A tryptophan on a helix of TsaE, a gammaproteobacterial tRNA threonylcarbamoyladenosine biosynthesis protein, is the landmark of this binding site. Around it lie leucines, glutamates and a stretch of loop running into a strand. The binder is a 77-residue miniprotein. Every structure and outcome here is computed, and none has been tested in the laboratory.

Target sequence: MRSRMNWSGLDEAALAGVAQALGRVMGSSGIVYLEGDLGAGKSTFVRALLGARGVGERIKSPTYSLIETYPVAGNSAHHLDLYRIANADELEWLGLPDLLDESTLLLVEWPERAAGALPPPDLRVLLQHAGSRRDLALESCTATAGKWLSDLEMNTPGLPSRSC

Starting binder: GYTEEEKKLIVEIAKLKKYIVEAEASDEENIPVYFPNGDVIYMQKKFAIRAYKHRLAKTKERLAELIRERLAREKKQ

A model of the two together, with the target as the first chain:
Amino acid sequence: MRSRMNWSGLDEAALAGVAQALGRVMGSSGIVYLEGDLGAGKSTFVRALLGARGVGERIKSPTYSLIETYPVAGNSAHHLDLYRIANADELEWLGLPDLLDESTLLLVEWPERAAGALPPPDLRVLLQHAGSRRDLALESCTATAGKWLSDLEMNTPGLPSRSC
Amino acid sequence: GYTEEEKKLIVEIAKLKKYIVEAEASDEENIPVYFPNGDVIYMQKKFAIRAYKHRLAKTKERLAELIRERLAREKKQ
């Protein structure tokens, strides 16, 4: 069953707050697609989410990277940024589907660049510019992610007020 | 002798082996991966090495296939 939560006009702190809350309720594995234009807050969302899962105090190099891996609670999380991938042939050349394991948490920025080479998502994170603020939608694509959104709604006091 | 296509794959295998050695020797956490079209994508060292090893295996498999096909044709002559 598909469910969706929406927020309008979030500032950076509020956006990070939603991401942190999601990170606290998510399971140890799953696939999250992050969609939105350049600068829409995808990387901010990922870092806040991972921070809530115990990663957030690491100092990161400013070097851009296709894939970064973080240890989380007896598992791994992969942050995949496909912005610089030119086409599906580069993904095939890299053997990217063979790099990714079903038992990990996968966070994918620019998933449209994958052209179907990656597994379908459990959760879609949709970000849009709203001037200096952001509109956010979380959309579940599987029953697993539906439970994450239900838990997020039921178990997170102080979550920013949703929009319709 | 090797065909022109076989020679191209032999050269590619040598390049990939060189890239793996360079990646393994690097002190950097993020290293470049060089695509045949000239594109360069950075990734963590362990994934770069895995990507190059994946390509090396595929290229070796393709070269072996081409050699088997050529030797089969030569045997029929």
């Amino acid at each position: 069953m598909r469910s969706r939560m929406n927020w309008s006009g979030l500032d950076e702190a509020a956006l990070a707050g939603v991401a942190q809350a999601l990170g606290r309720v998510m399971g140890s594995s799953g696939i999250v697609y992050l969609e939105g234009d350049l600068g829409a807050g995808k990387s901010t969302f990922v870092r806040a989410l991972l921070g809530a899962r115990g990663v957030g105090e690491r100092i990161k190099s400013p070097t851009y990277s296709l894939i970064e891996t973080y240890p989380v609670a007896g598992n791994s999380a992969h942050h995949l940024d496909l912005y610089r991938i030119a086409n599906a042939d580069e993904l095939e050349w890299l053997g990217l589907p063979d790099l990714l394991d079903e038992s990990t948490l996968l966070l994918v920025e620019w998933p449209e660049r994958a052209a179907g080479a990656l597994p379908p998502p459990d959760l879609r994170v949709l970000l849009q510019h709203a001037g200096s603020r952001r509109d956010l939608a979380l959309e579940s694509c599987t029953a697993t992610a539906g439970k994450w959104l239900s838990d997020l709604e039921m178990n997170t006091p102080g979550l920013p007020s949703r929009s319709c | 002798g090797y065909t022109e296509e076989e020679k191209k794959l032999i050269v590619e295998i040598a390049k990939l082996k060189k890239y793996i050695v360079e990646a393994e020797a690097s002190d950097e956490e993020n290293i470049p991966v060089y695509f045949p079209n000239g594109d360069v994508i950075y990734m963590q060292k362990k994934f770069a090495i895995r990507a190059y090893k994946h390509r090396l295996a595929k290229t070796k498999e393709r070269l072996a296939e081409l050699i088997r096909e050529r030797l089969a044709r030569e045997k029929k002559q």

Mutations are always in the binder, and each variant is compared with its parent, the best design up to that point.

## Position 30

Is a variant with valine in place of Asn30 predicted to gain or lose affinity? It is predicted to gain, and it becomes the parent. On the binder's first strand, asparagine hydrogen-bonds to the target's Ser65, whereas valine rests against both Ser61 and Ser65. Valine favors strand geometry, which may be worth more than the lost bond.

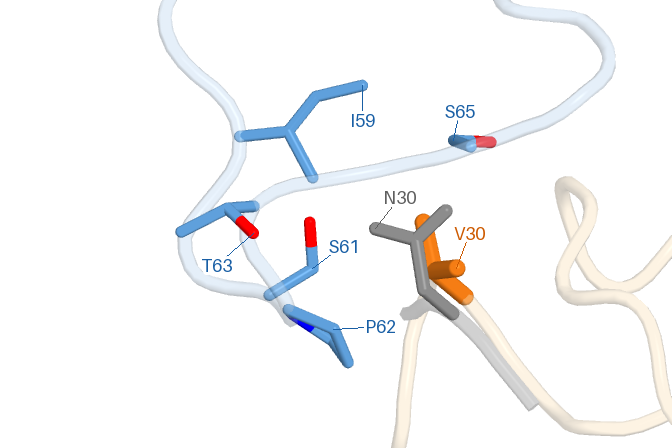
Valine in place of Asn30 near Ser61 and Ser65, with the old side chain gray, the new one orange and target residues blue. These views use one predicted model apiece and draw its polar contacts as dashes; the text counts only contacts that most of the models share.

## Position 41

Will the target be bound less tightly with tyrosine in place of Ile41? Yes, far less tightly, by prediction, so the parent stays. This second-strand isoleucine touches the target's Tyr64, Leu66, Arg84 and Ile85. Tyrosine gives up Tyr64 and Arg84 but hydrogen-bonds to Glu90 and the Ala86 backbone. The contacts alone do not explain so large a loss; perhaps the ring is too bulky.

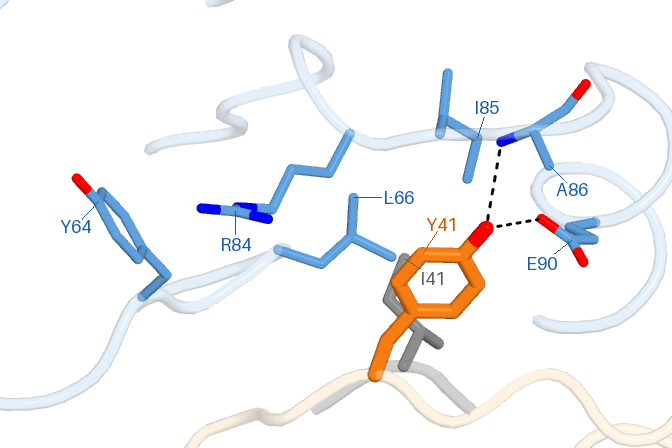
Tyrosine in place of Ile41, with the target's Tyr64, Leu66, Arg84, Ile85, Ala86 and Glu90.

## Position 50

Should tyrosine in place of Arg50 go into an affinity-maturation round? It is optional: predicted binding seems unaffected, and the parent stays. From the second helix, arginine leans on the target's Leu99. Tyrosine does too, and also meets Gly95 and hydrogen-bonds to its backbone, without evident benefit.

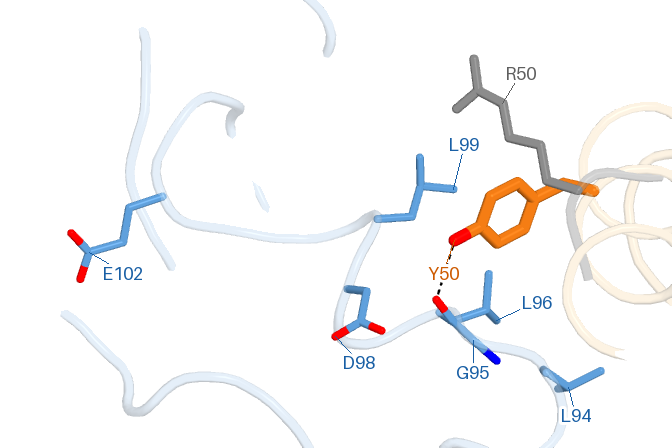
Tyrosine in place of Arg50, near the target's Gly95 and Leu99.

## Position 36

Would isoleucine in place of Pro36 be a gain or a loss for binding? A large predicted loss, and it is dropped. Proline sits in the loop between the binder's strands, against the target's Trp93. With isoleucine, the binder cannot be placed reliably. Proline's rigid ring may shape the turn that meets the tryptophan.

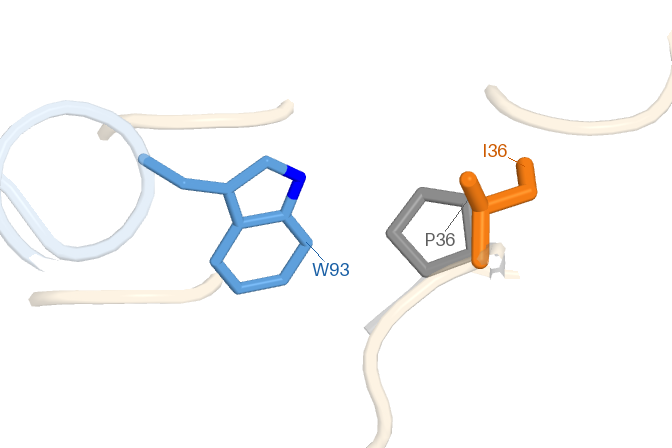
Isoleucine in place of Pro36, beside the target's Trp93.

## Position 35

Is asparagine in place of Phe35 expected to raise or lower predicted affinity? It is expected to lower it sharply, and is not kept. The first-strand phenylalanine lies against the target's Glu90, Trp93 and Leu94, while the variant has no dependable binding arrangement. A small polar amide is probably a poor cover for this largely nonpolar patch.

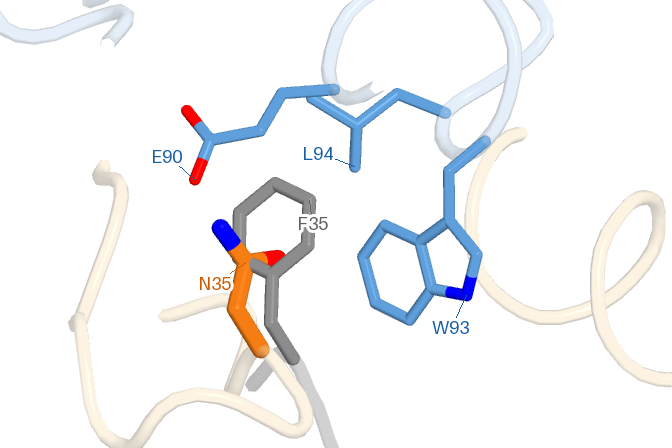
Asparagine in place of Phe35, with the target's Glu90, Trp93 and Leu94.

## Position 41 again

Will valine in place of Ile41 loosen binding? No, it is predicted to be about equally tight, and the parent stays. Valine no longer reaches the target's Tyr64 and only grazes Leu66, Arg84 and Ile85. Close contact here appears dispensable.

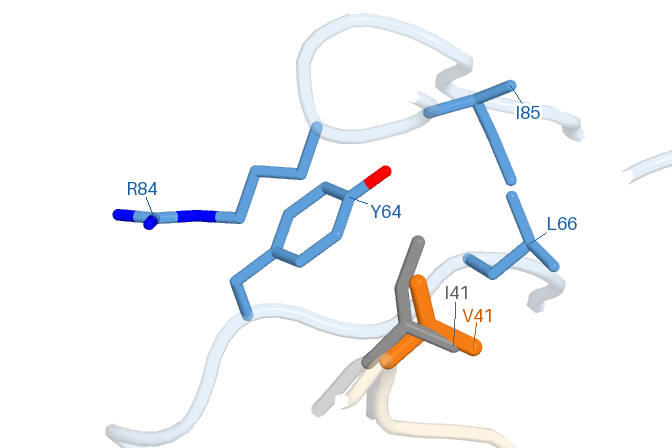
Valine in place of Ile41, with the target's Tyr64, Leu66, Arg84 and Ile85.

## Positions 41, 50, 55 and 60

Should valine in place of Ile41, tyrosine in place of Arg50, alanine in place of Arg55 and glutamine in place of the binder's Lys60 go forward together? Yes; they seem to boost predicted binding, and this variant becomes the parent.

Val41 and Tyr50 behave much as they do singly. On the second helix, Ala55 still touches the target's Trp93 but loses arginine's hydrogen bond to its backbone. Binder position 60 makes no lasting contact before or after. Since the first two mutations are neutral alone, the gain may come from the other two or from the combination.

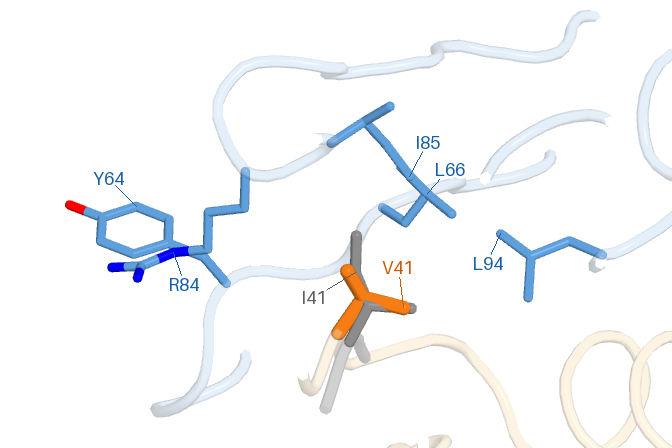
Valine in place of Ile41, with the target's Tyr64, Leu66, Arg84, Ile85 and Leu94.

## Position 39

Would arginine in place of Asp39 be a gain or a loss? A predicted gain, and the variant is the new parent. The second-strand aspartate puts a negative charge close to the target's Glu90. Arginine forms a salt bridge with that glutamate and hydrogen-bonds to the Arg84 backbone. Turning repulsion into attraction plausibly explains the improvement.

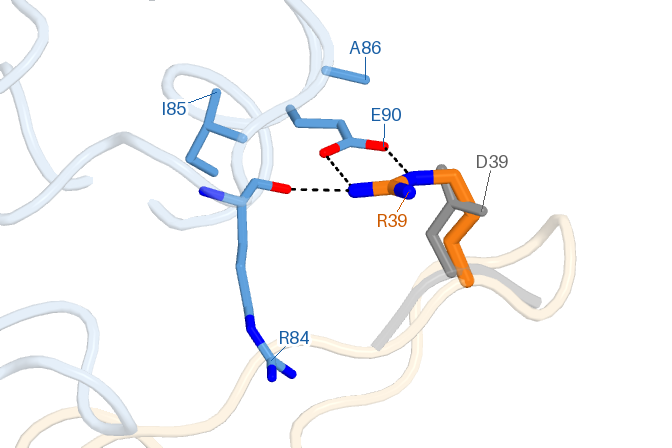
Arginine in place of Asp39, with the target's Arg84 and Glu90.

## Positions 33, 34, 39 and 47

Is predicted affinity likely to rise or fall with isoleucine in place of Val33, phenylalanine in place of Tyr34, leucine in place of Arg39 and methionine in place of Phe47? It is expected to fall steeply, so the parent stays.

The first-strand mutations change little: position 33 still touches the target's Trp93, and position 34 still brushes it. Leu39 meets Glu90 but can form neither of arginine's polar links. On the second helix, Met47 keeps phenylalanine's contacts with Ile67 and Leu99 but loses Thr69. The missing salt bridge is a suspect, though no mutation is isolated.

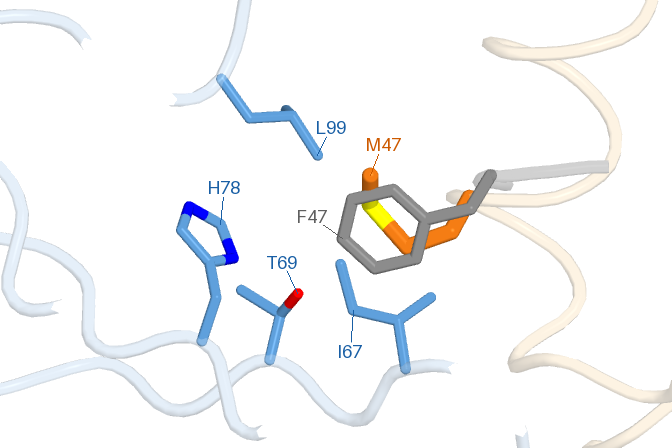
Methionine in place of Phe47, with the target's Ile67, Thr69, His78 and Leu99.

## Positions 50, 52, 54 and 55

Will binding weaken with glycine in place of Tyr50, phenylalanine in place of Tyr52, tyrosine in place of His54 and glycine in place of Ala55? Yes, it is predicted to weaken greatly, and the set is discarded. In the parent, these second-helix residues collectively cover the target's Trp93, Gly95 and Leu99, with His54 hydrogen-bonded to the Trp93 backbone. The variant's placement is uncertain. The glycines could destabilize the helix, but the blame cannot be divided.

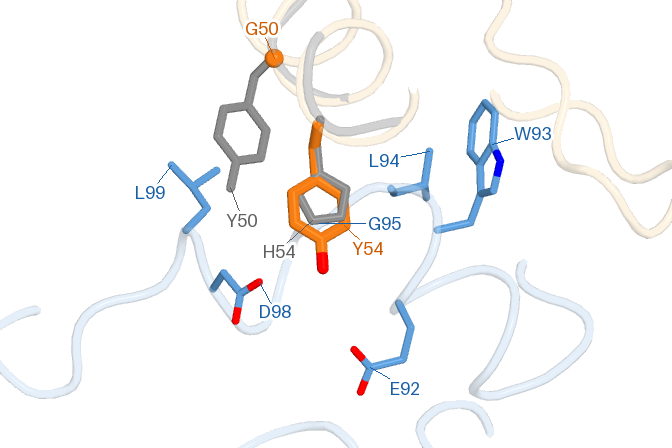
Tyrosine in place of His54 and glycine in place of Tyr50, laid onto the parent's pose near the target's Trp93, Gly95 and Leu99.

## Positions 30, 43, 47 and 55

Should leucine in place of each of Val30, Phe47 and Ala55, with asparagine in place of Met43, be carried forward? No; together they seem to undermine predicted binding badly. The parent's Val30 meets the target's Ser65, and Ala55 meets Trp93. Second-strand Met43 spans Leu66 and Leu94, and Phe47 covers Ile67, Thr69 and Leu99. No trustworthy complex emerges for the variant. Putting a polar asparagine between the target's leucines is one possible cause.

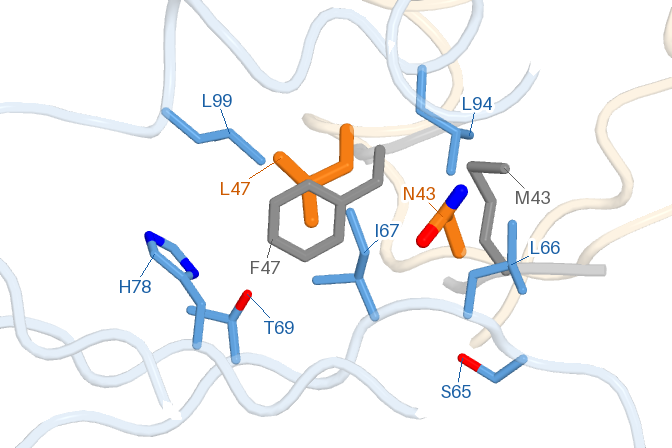
Leucine in place of Phe47 and asparagine in place of Met43, near the target's Leu66, Ile67, Leu94 and Leu99.

## Positions 30, 47, 50 and 55

Would isoleucine in place of Val30, tyrosine in place of Phe47, asparagine in place of Tyr50 and proline in place of Ala55 be a gain or a loss? A heavy predicted loss, and none is kept. The parent uses these positions to reach the target's Ser65, Ile67, Thr69, Trp93, Gly95 and Leu99, but the variant's contacts cannot be read with confidence. Proline tends to break helices and may do so here, although the other mutations could contribute.

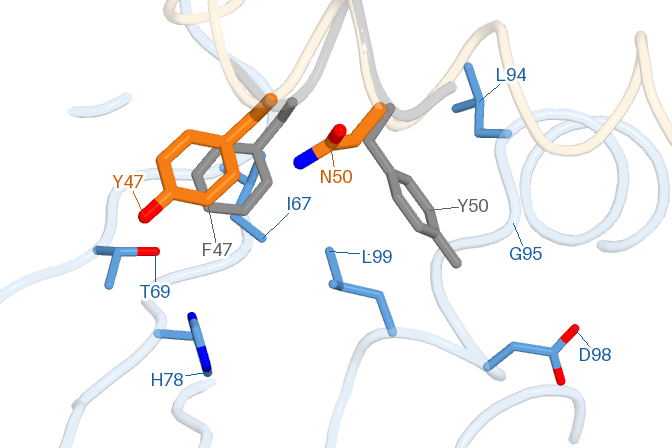
Tyrosine in place of Phe47 and asparagine in place of Tyr50, laid onto the parent's pose near the target's Ile67, Thr69, Gly95 and Leu99.

## Position 47

Is a variant with glycine in place of Phe47 predicted to gain or lose affinity? It is predicted to lose, and the parent stays. Without the ring, contact with the target's Ile67, Thr69 and Leu99 disappears. The backbone hydrogen bond between the binder's Tyr42 and the target's Leu66 goes too, suggesting that phenylalanine helps seat the neighboring strand.

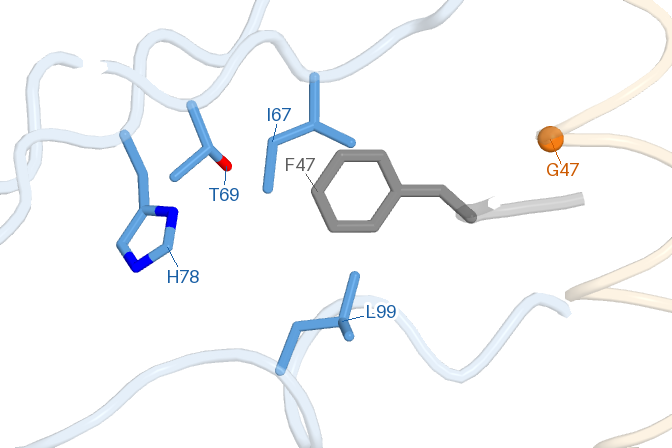
Glycine in place of Phe47, with the target's Ile67, Thr69, His78 and Leu99.

## Position 39 again

Will the target be held less tightly with threonine in place of Arg39? Yes, much less tightly in the prediction, so arginine stays. Threonine hydrogen-bonds to the target's Glu90, but the salt bridge and the link to the Arg84 backbone are gone. A short, neutral side chain apparently cannot replace arginine's charge and reach.

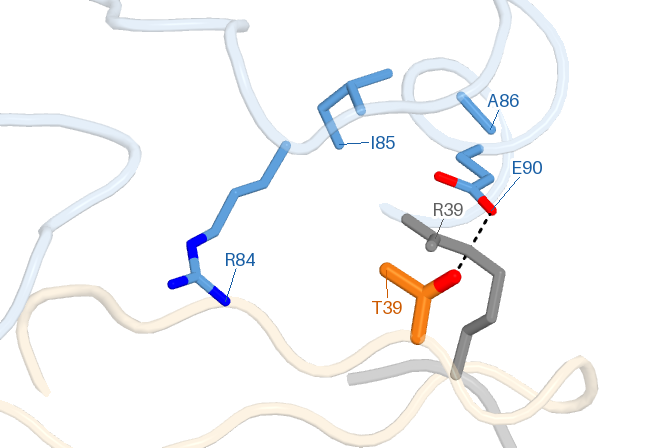
Threonine in place of Arg39, with the target's Arg84 and Glu90.

## Position 51

Should methionine in place of Ala51 be adopted? No; it seems to damage predicted binding severely. This second-helix alanine sits against the target's Leu94, and with methionine the binder finds no convincing position. There is probably too little room for a long side chain.

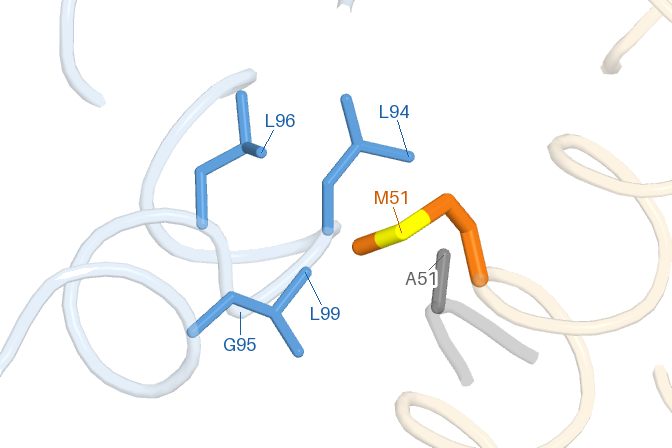
Methionine in place of Ala51, near the target's Leu94 and Gly95.

## Position 16

Would phenylalanine in place of Leu16 be a gain or a loss? Neither one, by prediction, and the parent stays. Both side chains reach the target's Trp93 from the first helix, so either nonpolar shape appears to serve.

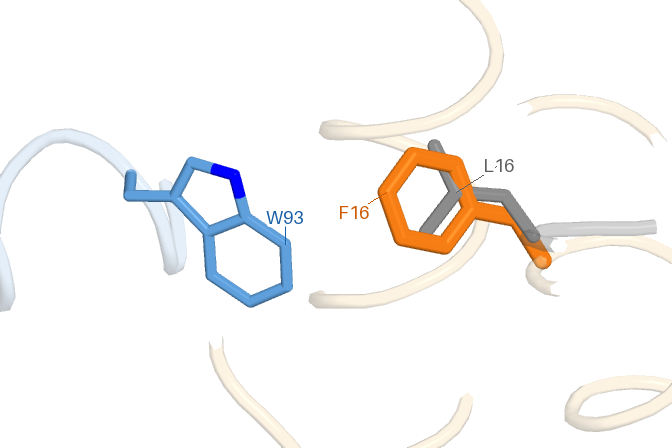
Phenylalanine in place of Leu16, beside the target's Trp93.

## What the target wants

The best design carries Val30, Arg39, Val41, Tyr50, Ala55 and Gln60. It is predicted to bind far better than the starting binder, with a confidently modelled interface.

Final binder: GYTEEEKKLIVEIAKLKKYIVEAEASDEEVIPVYFPNGRVVYMQKKFAIYAYKHALAKTQERLAELIRERLAREKKQ

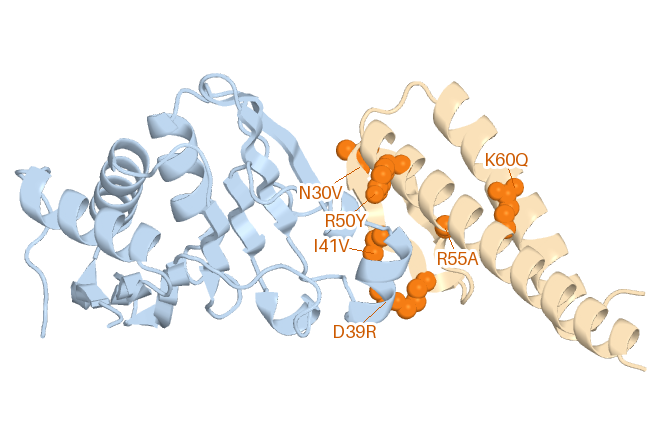
The final complex, with the target pale blue, the binder pale orange and side chains that differ from the start as orange spheres.

The predictions favor a largely nonpolar cradle for the target's Trp93 and Leu94, with the binder's aromatic Phe35, rigid Pro36 and small Ala51. Binder residues Leu16, Val33, Met43, Tyr52 and Ala55 complete it. They also favor phenylalanine at binder position 47, over the target's Ile67, Thr69 and Leu99, beside a strand that hydrogen-bonds to the Leu66 backbone. Arginine is preferred at position 39, facing the target's Glu90, and valine over asparagine at 30.

There is some latitude: leucine or phenylalanine at 16, isoleucine or valine at 41, and arginine or tyrosine at 50. The predictions argue against bulk at 41 or 51, a small polar residue at 35, replacing Pro36 with isoleucine, and an acidic or short neutral residue at 39. Glycine or proline in the second helix also looks risky, though most of that evidence comes from combined mutations.